Recognition of a Pantoea VRR-NUC domain-containing protein by a nanobody

A tyrosine at the end of a helix marks the site that this nanobody approaches on a VRR-NUC domain-containing protein from Pantoea. Beyond it runs a loop rich in leucine, glutamine and proline, and nearby lie a glutamate and several histidines. All structures here come from computation, and every change in binding is a prediction, not a measurement.

Target: MEMFRADDDWLKGYVARTGKGKNVLAQRNTKTNILGEIDKAQRASKKEVSPHKRALDALAKDPSLLKGHQEHFEQVRIFWHFEQHHPDIYLRLVATPNGGWRGQKAGGYMKAEGQKKSYPDMSLDMPKGVYHGMRIELKYGSNGLDEGQVRYLRQLREDGYHSVHCVGMTEAIEAIMAYWYLQPGQLLPPRERDLKWAA

Starting nanobody: QVQLQESGGGLVEAGGSLRLSCLGSGLAYILLEYGWFRQAPGKEREFVASIDLVFNSTNYADSVKGRFTISRDNAKNTVYLQMSSLKPEDTAVYYCAGRRLSGPWVWGQGTQVTVSS

Backbone model:
């Protein structure tokens, strides 16, 4: 019979799911957010070695690991950079699950769960300027966008995201940082690399 | 269009303090490194301090270490130079500068700082 009461437990769940009843001013006044508190707790554990550092250390020990995996290691370097220098960005920068080299069994499993082959490699889940978030397609060297990737990047722009095509770590970091410092209502200037596909 | 505007300069007695501000406007949010430079009469423009947003680091000329502090307010897109223990040799026009990750400096117009003995 206890399960049928509209009691304090249900009400707490409702407020948590909808945000109604939260004091927005109090959140603004504390300047503390949940992601920041999670990051502090993770740093307090301190015994964990960064997966990005571990991968880069392995590459330094055996440079042959780079062959055929340049984009992978560029993405690892991007995440290592933000883990070291910008924990606030790092907590919001998320890699799209990848079925590339995993073999057919793992790839089919992820597709059944909704993985999309041409979706951008990284998402930055923080609204900035006029944008709902950032989506980054990362390439290395002379590799270009395929038609599926262009269609996703364009659709994401129509949906209010700042979607970009970056070649190498430096372009990606610059694009992410410029996005991060947008003030409300600001737009980013067109990037030369994006002019051909964003039209 | 990127524009940088310094403010906060003026006349101050030796041993005093002054805070310079550099407001970025237009597309200034694409700038990822900021610096303060100064030029005294008859001398070449010299580096004072910098803040690198990519590496989250600061750098100072030896002549100002321990006396000057560079900082940034991200929400206001404003870079500050807090100057303390000022000396007559700090007298100069102070310039704010900013740049992209791999590009030329964009300069402000400068603000005069005069330190009297």

Residues are numbered sequentially along each chain, not by an antibody scheme. The tyrosine is target Y181. At the outset, the binder's CDR1 lies against it and the loop from L182 to P189, CDR2 meets target H81, H85 and H86, and CDR3 reaches target E174. Substitutions are always in the binder, and each variant is compared with its parent, the best design up to that point.

1. Should Y29A and L101F be made together, recognition of the target is predicted to deteriorate sharply. In the parent, Y29 of CDR1 rests against target Y181, L182, Q186 and L188 and hydrogen-bonds to the backbone of L187, while L101 of CDR3 touches target T170 and E174. The variant cannot be placed on the target reliably. Alanine may leave a gap, or phenylalanine may crowd its neighbors, but the two effects cannot be separated.

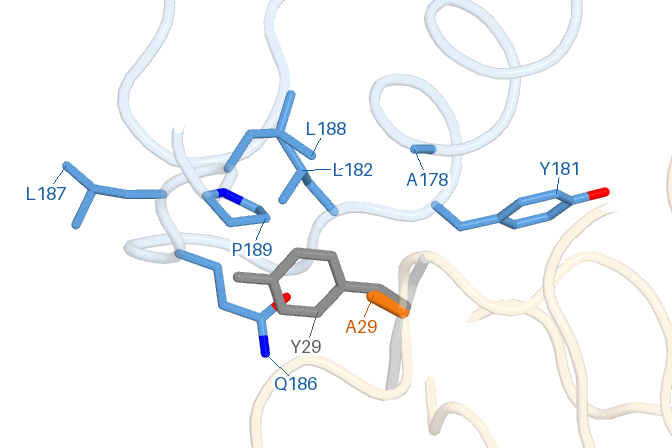
Y29A, laid onto the parent's pose near target Y181, L182 and L188, with the old side chain gray, the new one orange and target residues blue. Each close-up shows one of several predicted models, with close polar atoms joined by dashes; only those that persist from model to model count as bonds in the text.

2. Versus the parent, the Y29M variant is probably the stronger binder. Methionine gives up the hydrogen bond to target L187, but keeps the tyrosine's other partners and adds A178. Binder L32 also gains contact with Y181. A flexible, nonpolar chain seems to fit this largely hydrophobic patch better than a rigid ring does. Y29M is carried forward.

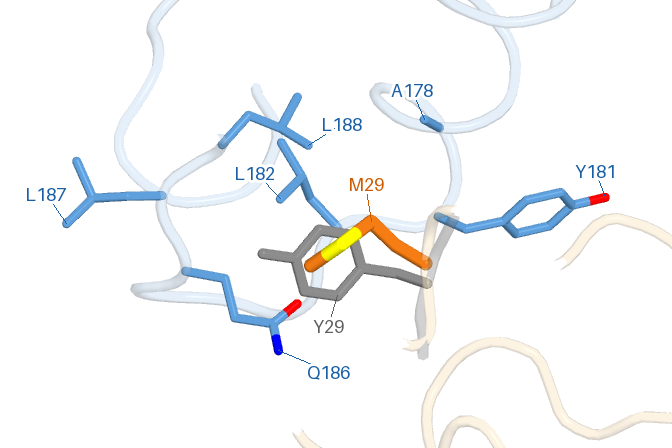
Y29M among target A178, Y181, L182 and L188, with the old binder laid onto the new pose.

3. The variant bearing L27Y and T58V is assessed next, and its predicted binding is stronger than the parent's. In CDR1, L27 touches only target P189, whereas tyrosine covers L188 as well, and the binder settles in a new position. Aromatic faces often pair well with proline. Position 58, in CDR2, has no lasting contact as either residue, although this comparison alone cannot assign the gain. Both substitutions join the parent.

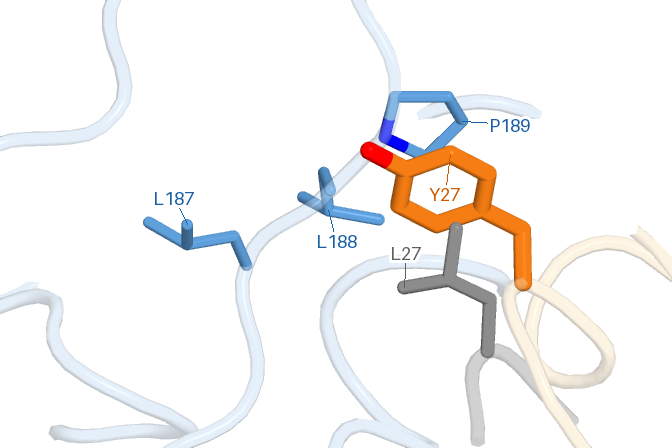
L27Y beside target L187, L188 and P189.

4. The complex with the Y27L variant is predicted to hold together much less tightly than the parent complex. Leucine retains target P189 but loses L188, and binder F55 leaves target Y14 as the nanobody moves. New backbone hydrogen bonds, from binder G26 to Q186 and from F55 to H85, do not compensate. Because V58 remains, this reversal points to the tyrosine as the source of the preceding gain.

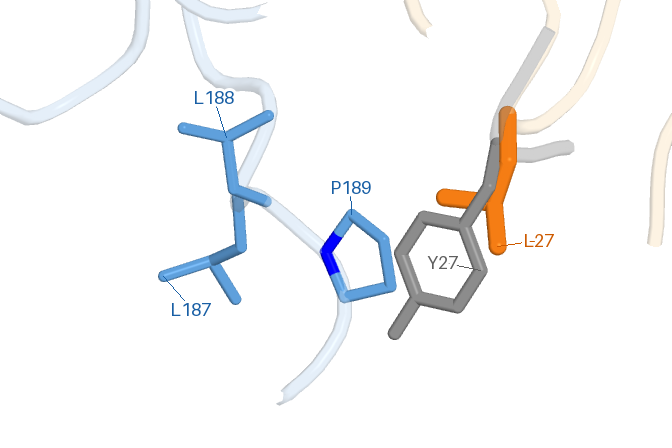
Y27L beside target L187, L188 and P189.

5. The modelled grip of the L53D variant loosens greatly. In CDR2, L53 lies against target Y181 and forms a backbone hydrogen bond to H86. Aspartate keeps both and adds a hydrogen bond to Y181. The binder shifts, gaining a backbone bond from L101 to target E174 and losing the contact of F55 with Y14. Stripping water from a carboxylate beside an aromatic ring probably costs more than the new bonds repay.

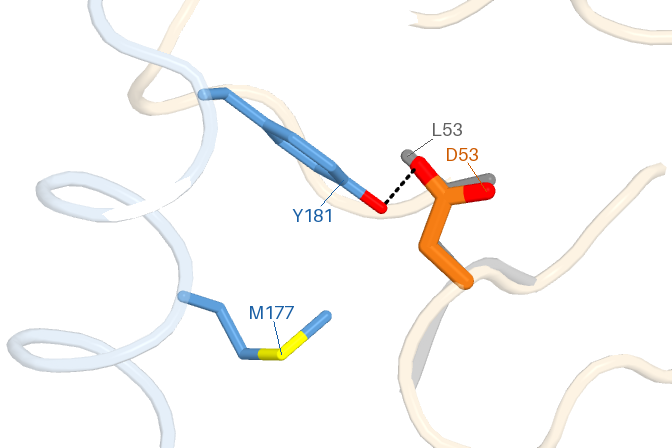
L53D near target M177 and Y181, with the old binder laid onto the new pose.

6. Relative to the parent, Y27I with F55L is predicted to make the nanobody a far poorer binder. Two aromatic rings go at once: Y27, which covers target L188 and P189, and F55 of CDR2, which sits among target Y14, H81 and H85. No dependable arrangement of the complex emerges. Smaller aliphatic chains may fill both places poorly, but the share of each is unknown.

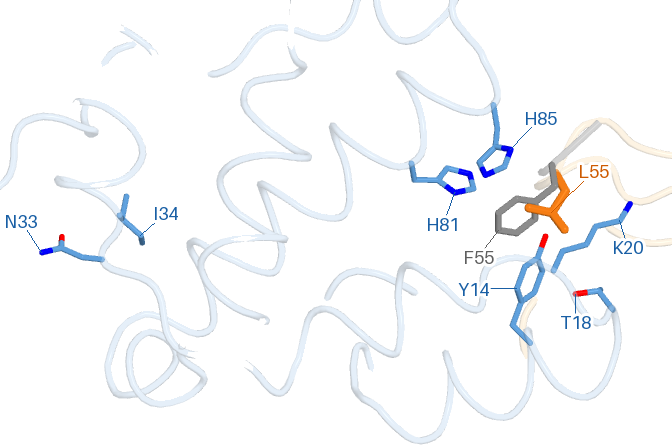
F55L near target Y14, H81 and H85.

7. Should E33W and L53V be combined, predicted recognition deteriorates markedly. Position 33 in CDR1 makes no persistent contact as glutamate or tryptophan. V53 preserves the leucine's contacts with target H86 and Y181, yet the binder moves and F55 parts from target Y14. Valine's shorter reach could matter, as could tryptophan's bulk, and the contacts do not decide between them.

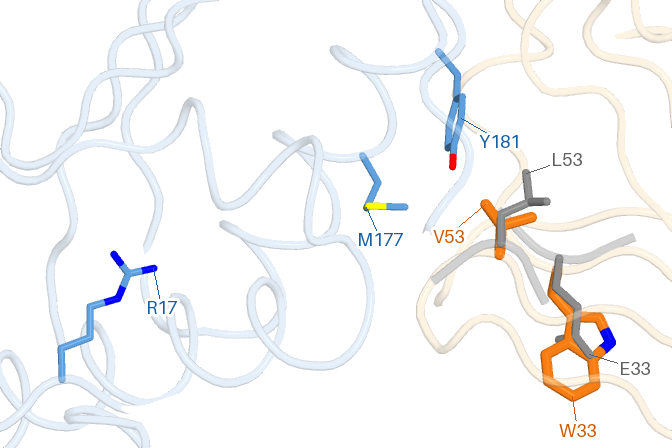
L53V and E33W, with target R17, M177 and Y181.

8. Versus the parent, the variant with Y27F and L53T is probably much the weaker binder. F27 still covers target L188 and P189, and T53 still meets H86 and Y181, but binder M29 loses target A178. Threonine puts a short, polar side chain where leucine was. That is a plausible liability, though this pair does not isolate it.

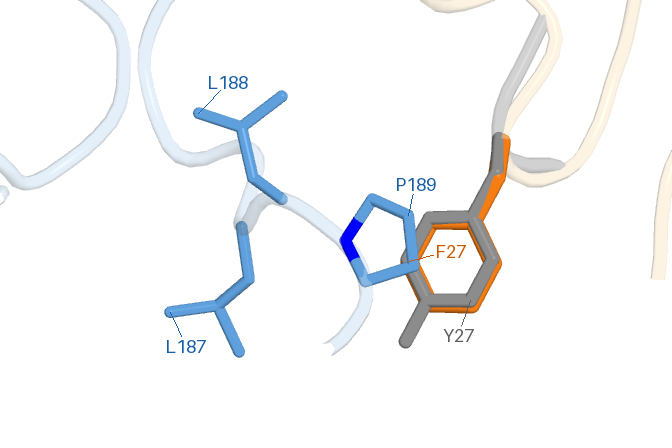
Y27F beside target L187, L188 and P189.

9. Here the variant is E33W with V54W, and its computed binding is weaker than the parent's. V54 of CDR2 offers only a backbone hydrogen bond to target H86. W54 keeps it, adds one to H81, and spreads over V24, H81, T170, I173 and E174. W33 now reaches target Y14, which binder F55 leaves, and framework F37 and F47 meet target W10. The two large rings appear to impose a different fit, with more contacts but no advantage.

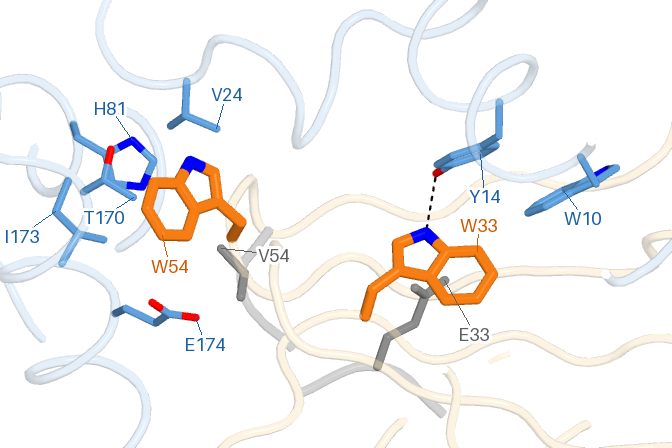
V54W and E33W, with target W10, Y14, V24, H81, T170, I173 and E174.

10. The complex with the R99Q variant is expected to be less tight than that of the parent. Neither side chain at this CDR3 position holds a stable contact with the target, although the binder's placement changes. The contacts do not explain the loss. Arginine may act indirectly, through its charge or the shape of the loop.

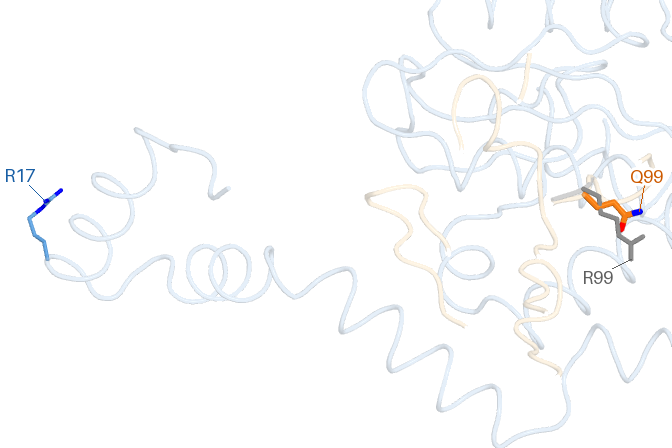
R99Q, shown with target R17.

11. The predicted grip of the Y27V variant loosens. Like leucine, valine touches target P189 without reaching L188, and the binder repositions. This supports the inference that a ring is needed to span both residues, though it leaves unexplained why valine costs less than leucine.

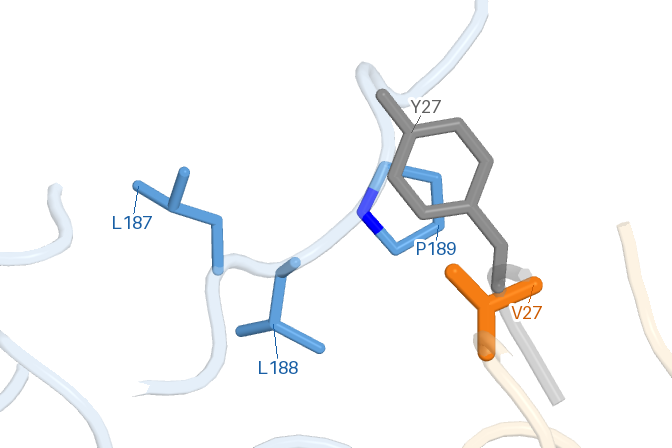
Y27V beside target L187, L188 and P189.

12. Relative to the parent, E33Q with S102G gives a roughly equivalent binder in the prediction. Position 33 stays clear of the target, and glycine removes the glancing contact that S102 of CDR3 makes with target F4. Both side chains appear peripheral. Binder F55 again leaves target Y14 as the nanobody moves, so that loss need not bring a penalty. The parent is retained.

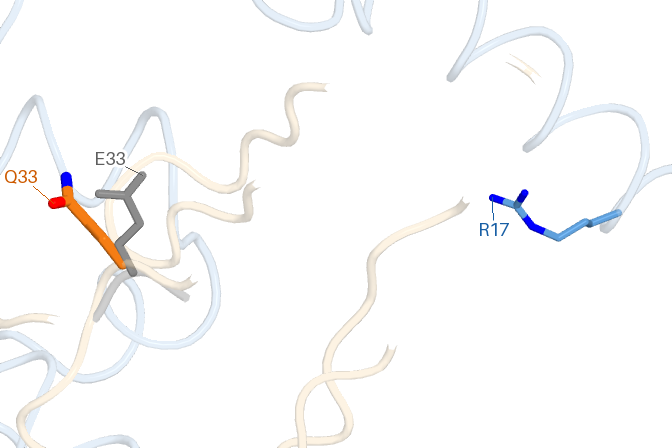
E33Q, shown with target R17.

13. Should S102L be made, recognition is expected to continue essentially unaltered. Leucine exchanges the serine's faint touch on target F4 for contact with T170, and the binder adjusts its position. Added nonpolar surface here seems to bring no net benefit, and the substitution is not kept.

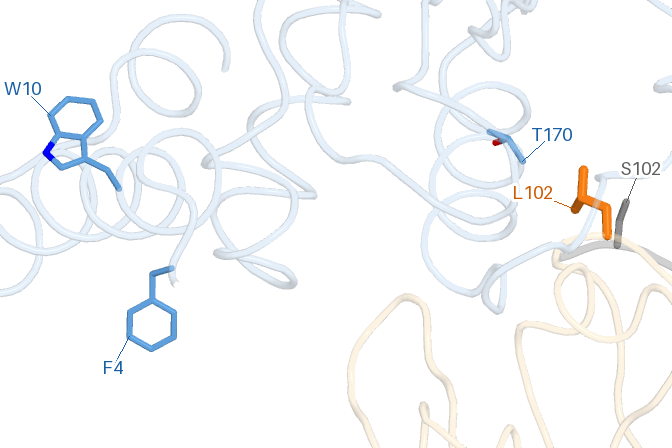
S102L near target F4, W10 and T170.

14. Versus the parent, the L53N variant is probably the weaker binder. Asparagine maintains the contacts with target H86 and Y181, but in the altered arrangement binder M29 loses Y181, while L101 gains T170. The penalty is smaller than with aspartate. This fits a position that prefers a nonpolar side chain and tolerates a neutral amide better than a charge.

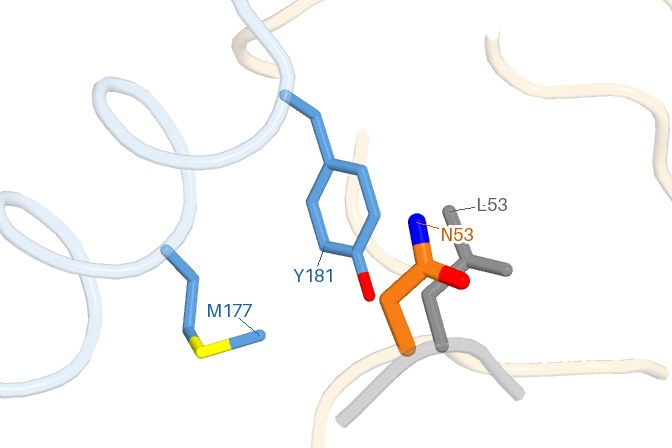
L53N near target M177 and Y181.

15. For the E33K variant, computed binding is about on par with the parent's. Lysine, like glutamate, forms no lasting contact with the target, and F55 of the repositioned binder loses target Y14. Since even a reversal of charge has little effect, position 33 is unlikely to supply an important electrostatic interaction. E33 stays.

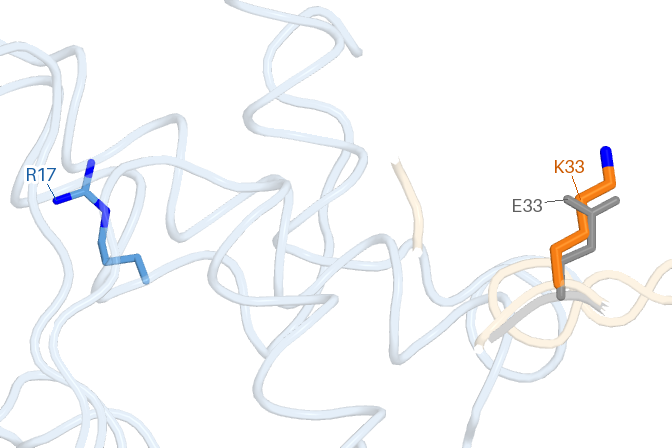
E33K, shown with target R17.

16. The complex with the Y27F variant is predicted to be about as tight as the parent complex. Phenylalanine covers target L188 and P189 as tyrosine does, and a change in placement gives binder F55 a backbone hydrogen bond to H85. The ring therefore seems to matter and the hydroxyl little. By inference, L53T accounts for most of the loss in variant 8. The parent keeps Y27.

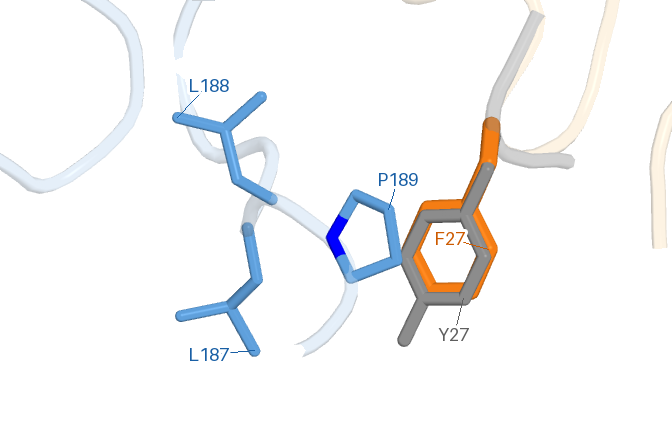
Y27F beside target L187, L188 and P189.

17. The grip of the I30W variant is predicted to loosen greatly. I30 in CDR1 touches only target P189, whereas tryptophan also meets E174, A178, L188 and R191. As the binder moves, however, Y27 loses target L188 and F55 loses Y14. The large indole probably competes for the surface that Y27 uses, disturbing an established fit.

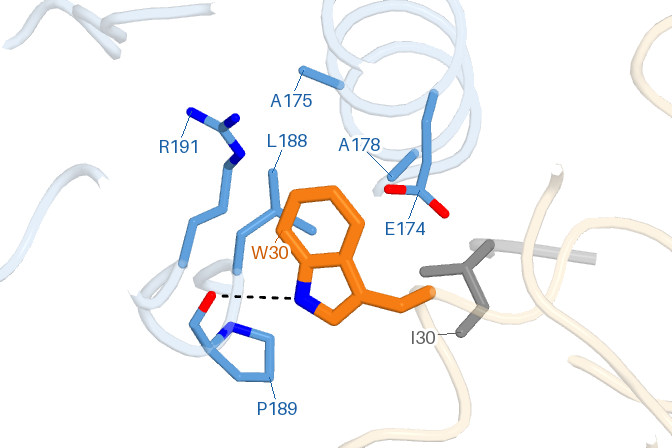
I30W among target E174, A178, L188, P189 and R191.

18. Relative to the parent, E33L with L101I yields a binder of about equal predicted strength. L33 reaches target F4, which glutamate does not. I101 keeps the leucine's contacts with target W10 and E174 and, with the binder repositioned, adds T170 and a backbone hydrogen bond to E174. The extra contacts bring no clear gain, and neither substitution is adopted.

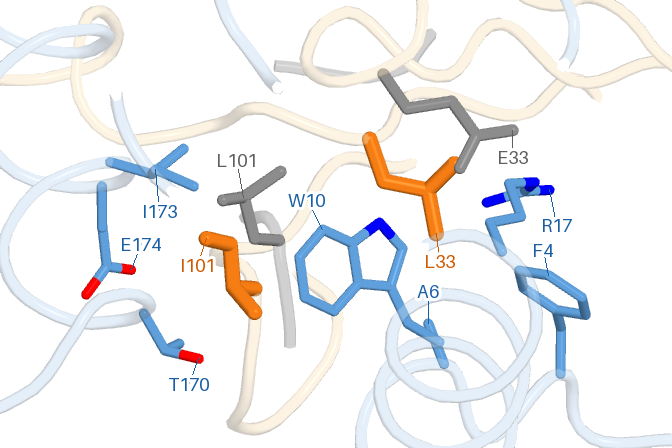
L101I and E33L, with target F4, W10, T170 and E174.

The best design overall is variant 3, which carries L27Y, Y29M and T58V. It is predicted to bind far better than the starting nanobody, although its modelled interface is only moderately certain.

Final nanobody: QVQLQESGGGLVEAGGSLRLSCLGSGYAMILLEYGWFRQAPGKEREFVASIDLVFNSVNYADSVKGRFTISRDNAKNTVYLQMSSLKPEDTAVYYCAGRRLSGPWVWGQGTQVTVSS

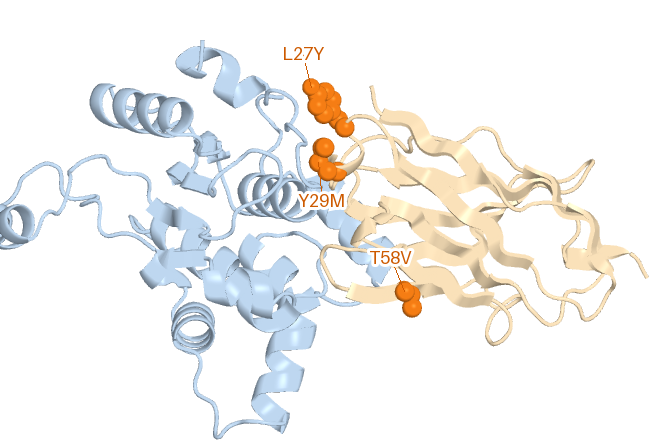
The whole final complex, with the target pale blue, the binder pale orange and the side chains that differ from the start as orange spheres.

The predictions favor a binder that gathers nonpolar side chains around target Y181 and the loop that follows it. Binder position 27 is best served by an aromatic ring, tyrosine or phenylalanine, across target L188 and P189. Position 29 favors methionine over tyrosine among target A178, Y181, L182 and L188. Position 53 favors leucine against Y181, a target residue also flanked by binder L32, R72 and N74.

The rest of the modelled interface rests on binder F55 among target Y14, H81 and H85, backbone bonds from CDR2 to H86, a salt bridge from binder R100 to E174, and binder L101 against W10 and E174. None of these is tested by a single substitution. Binder positions 33 and 102 accept several side chains without gain, while R99 is worth keeping despite its lack of direct contact.

The predictions disfavor aliphatic residues at binder position 27, polar or acidic residues at 53, and tryptophan at 30. They also caution against tryptophans at 33 and 54 together. On this surface, extra contacts appear useful only when they leave the fit around target Y181, L188 and P189 intact.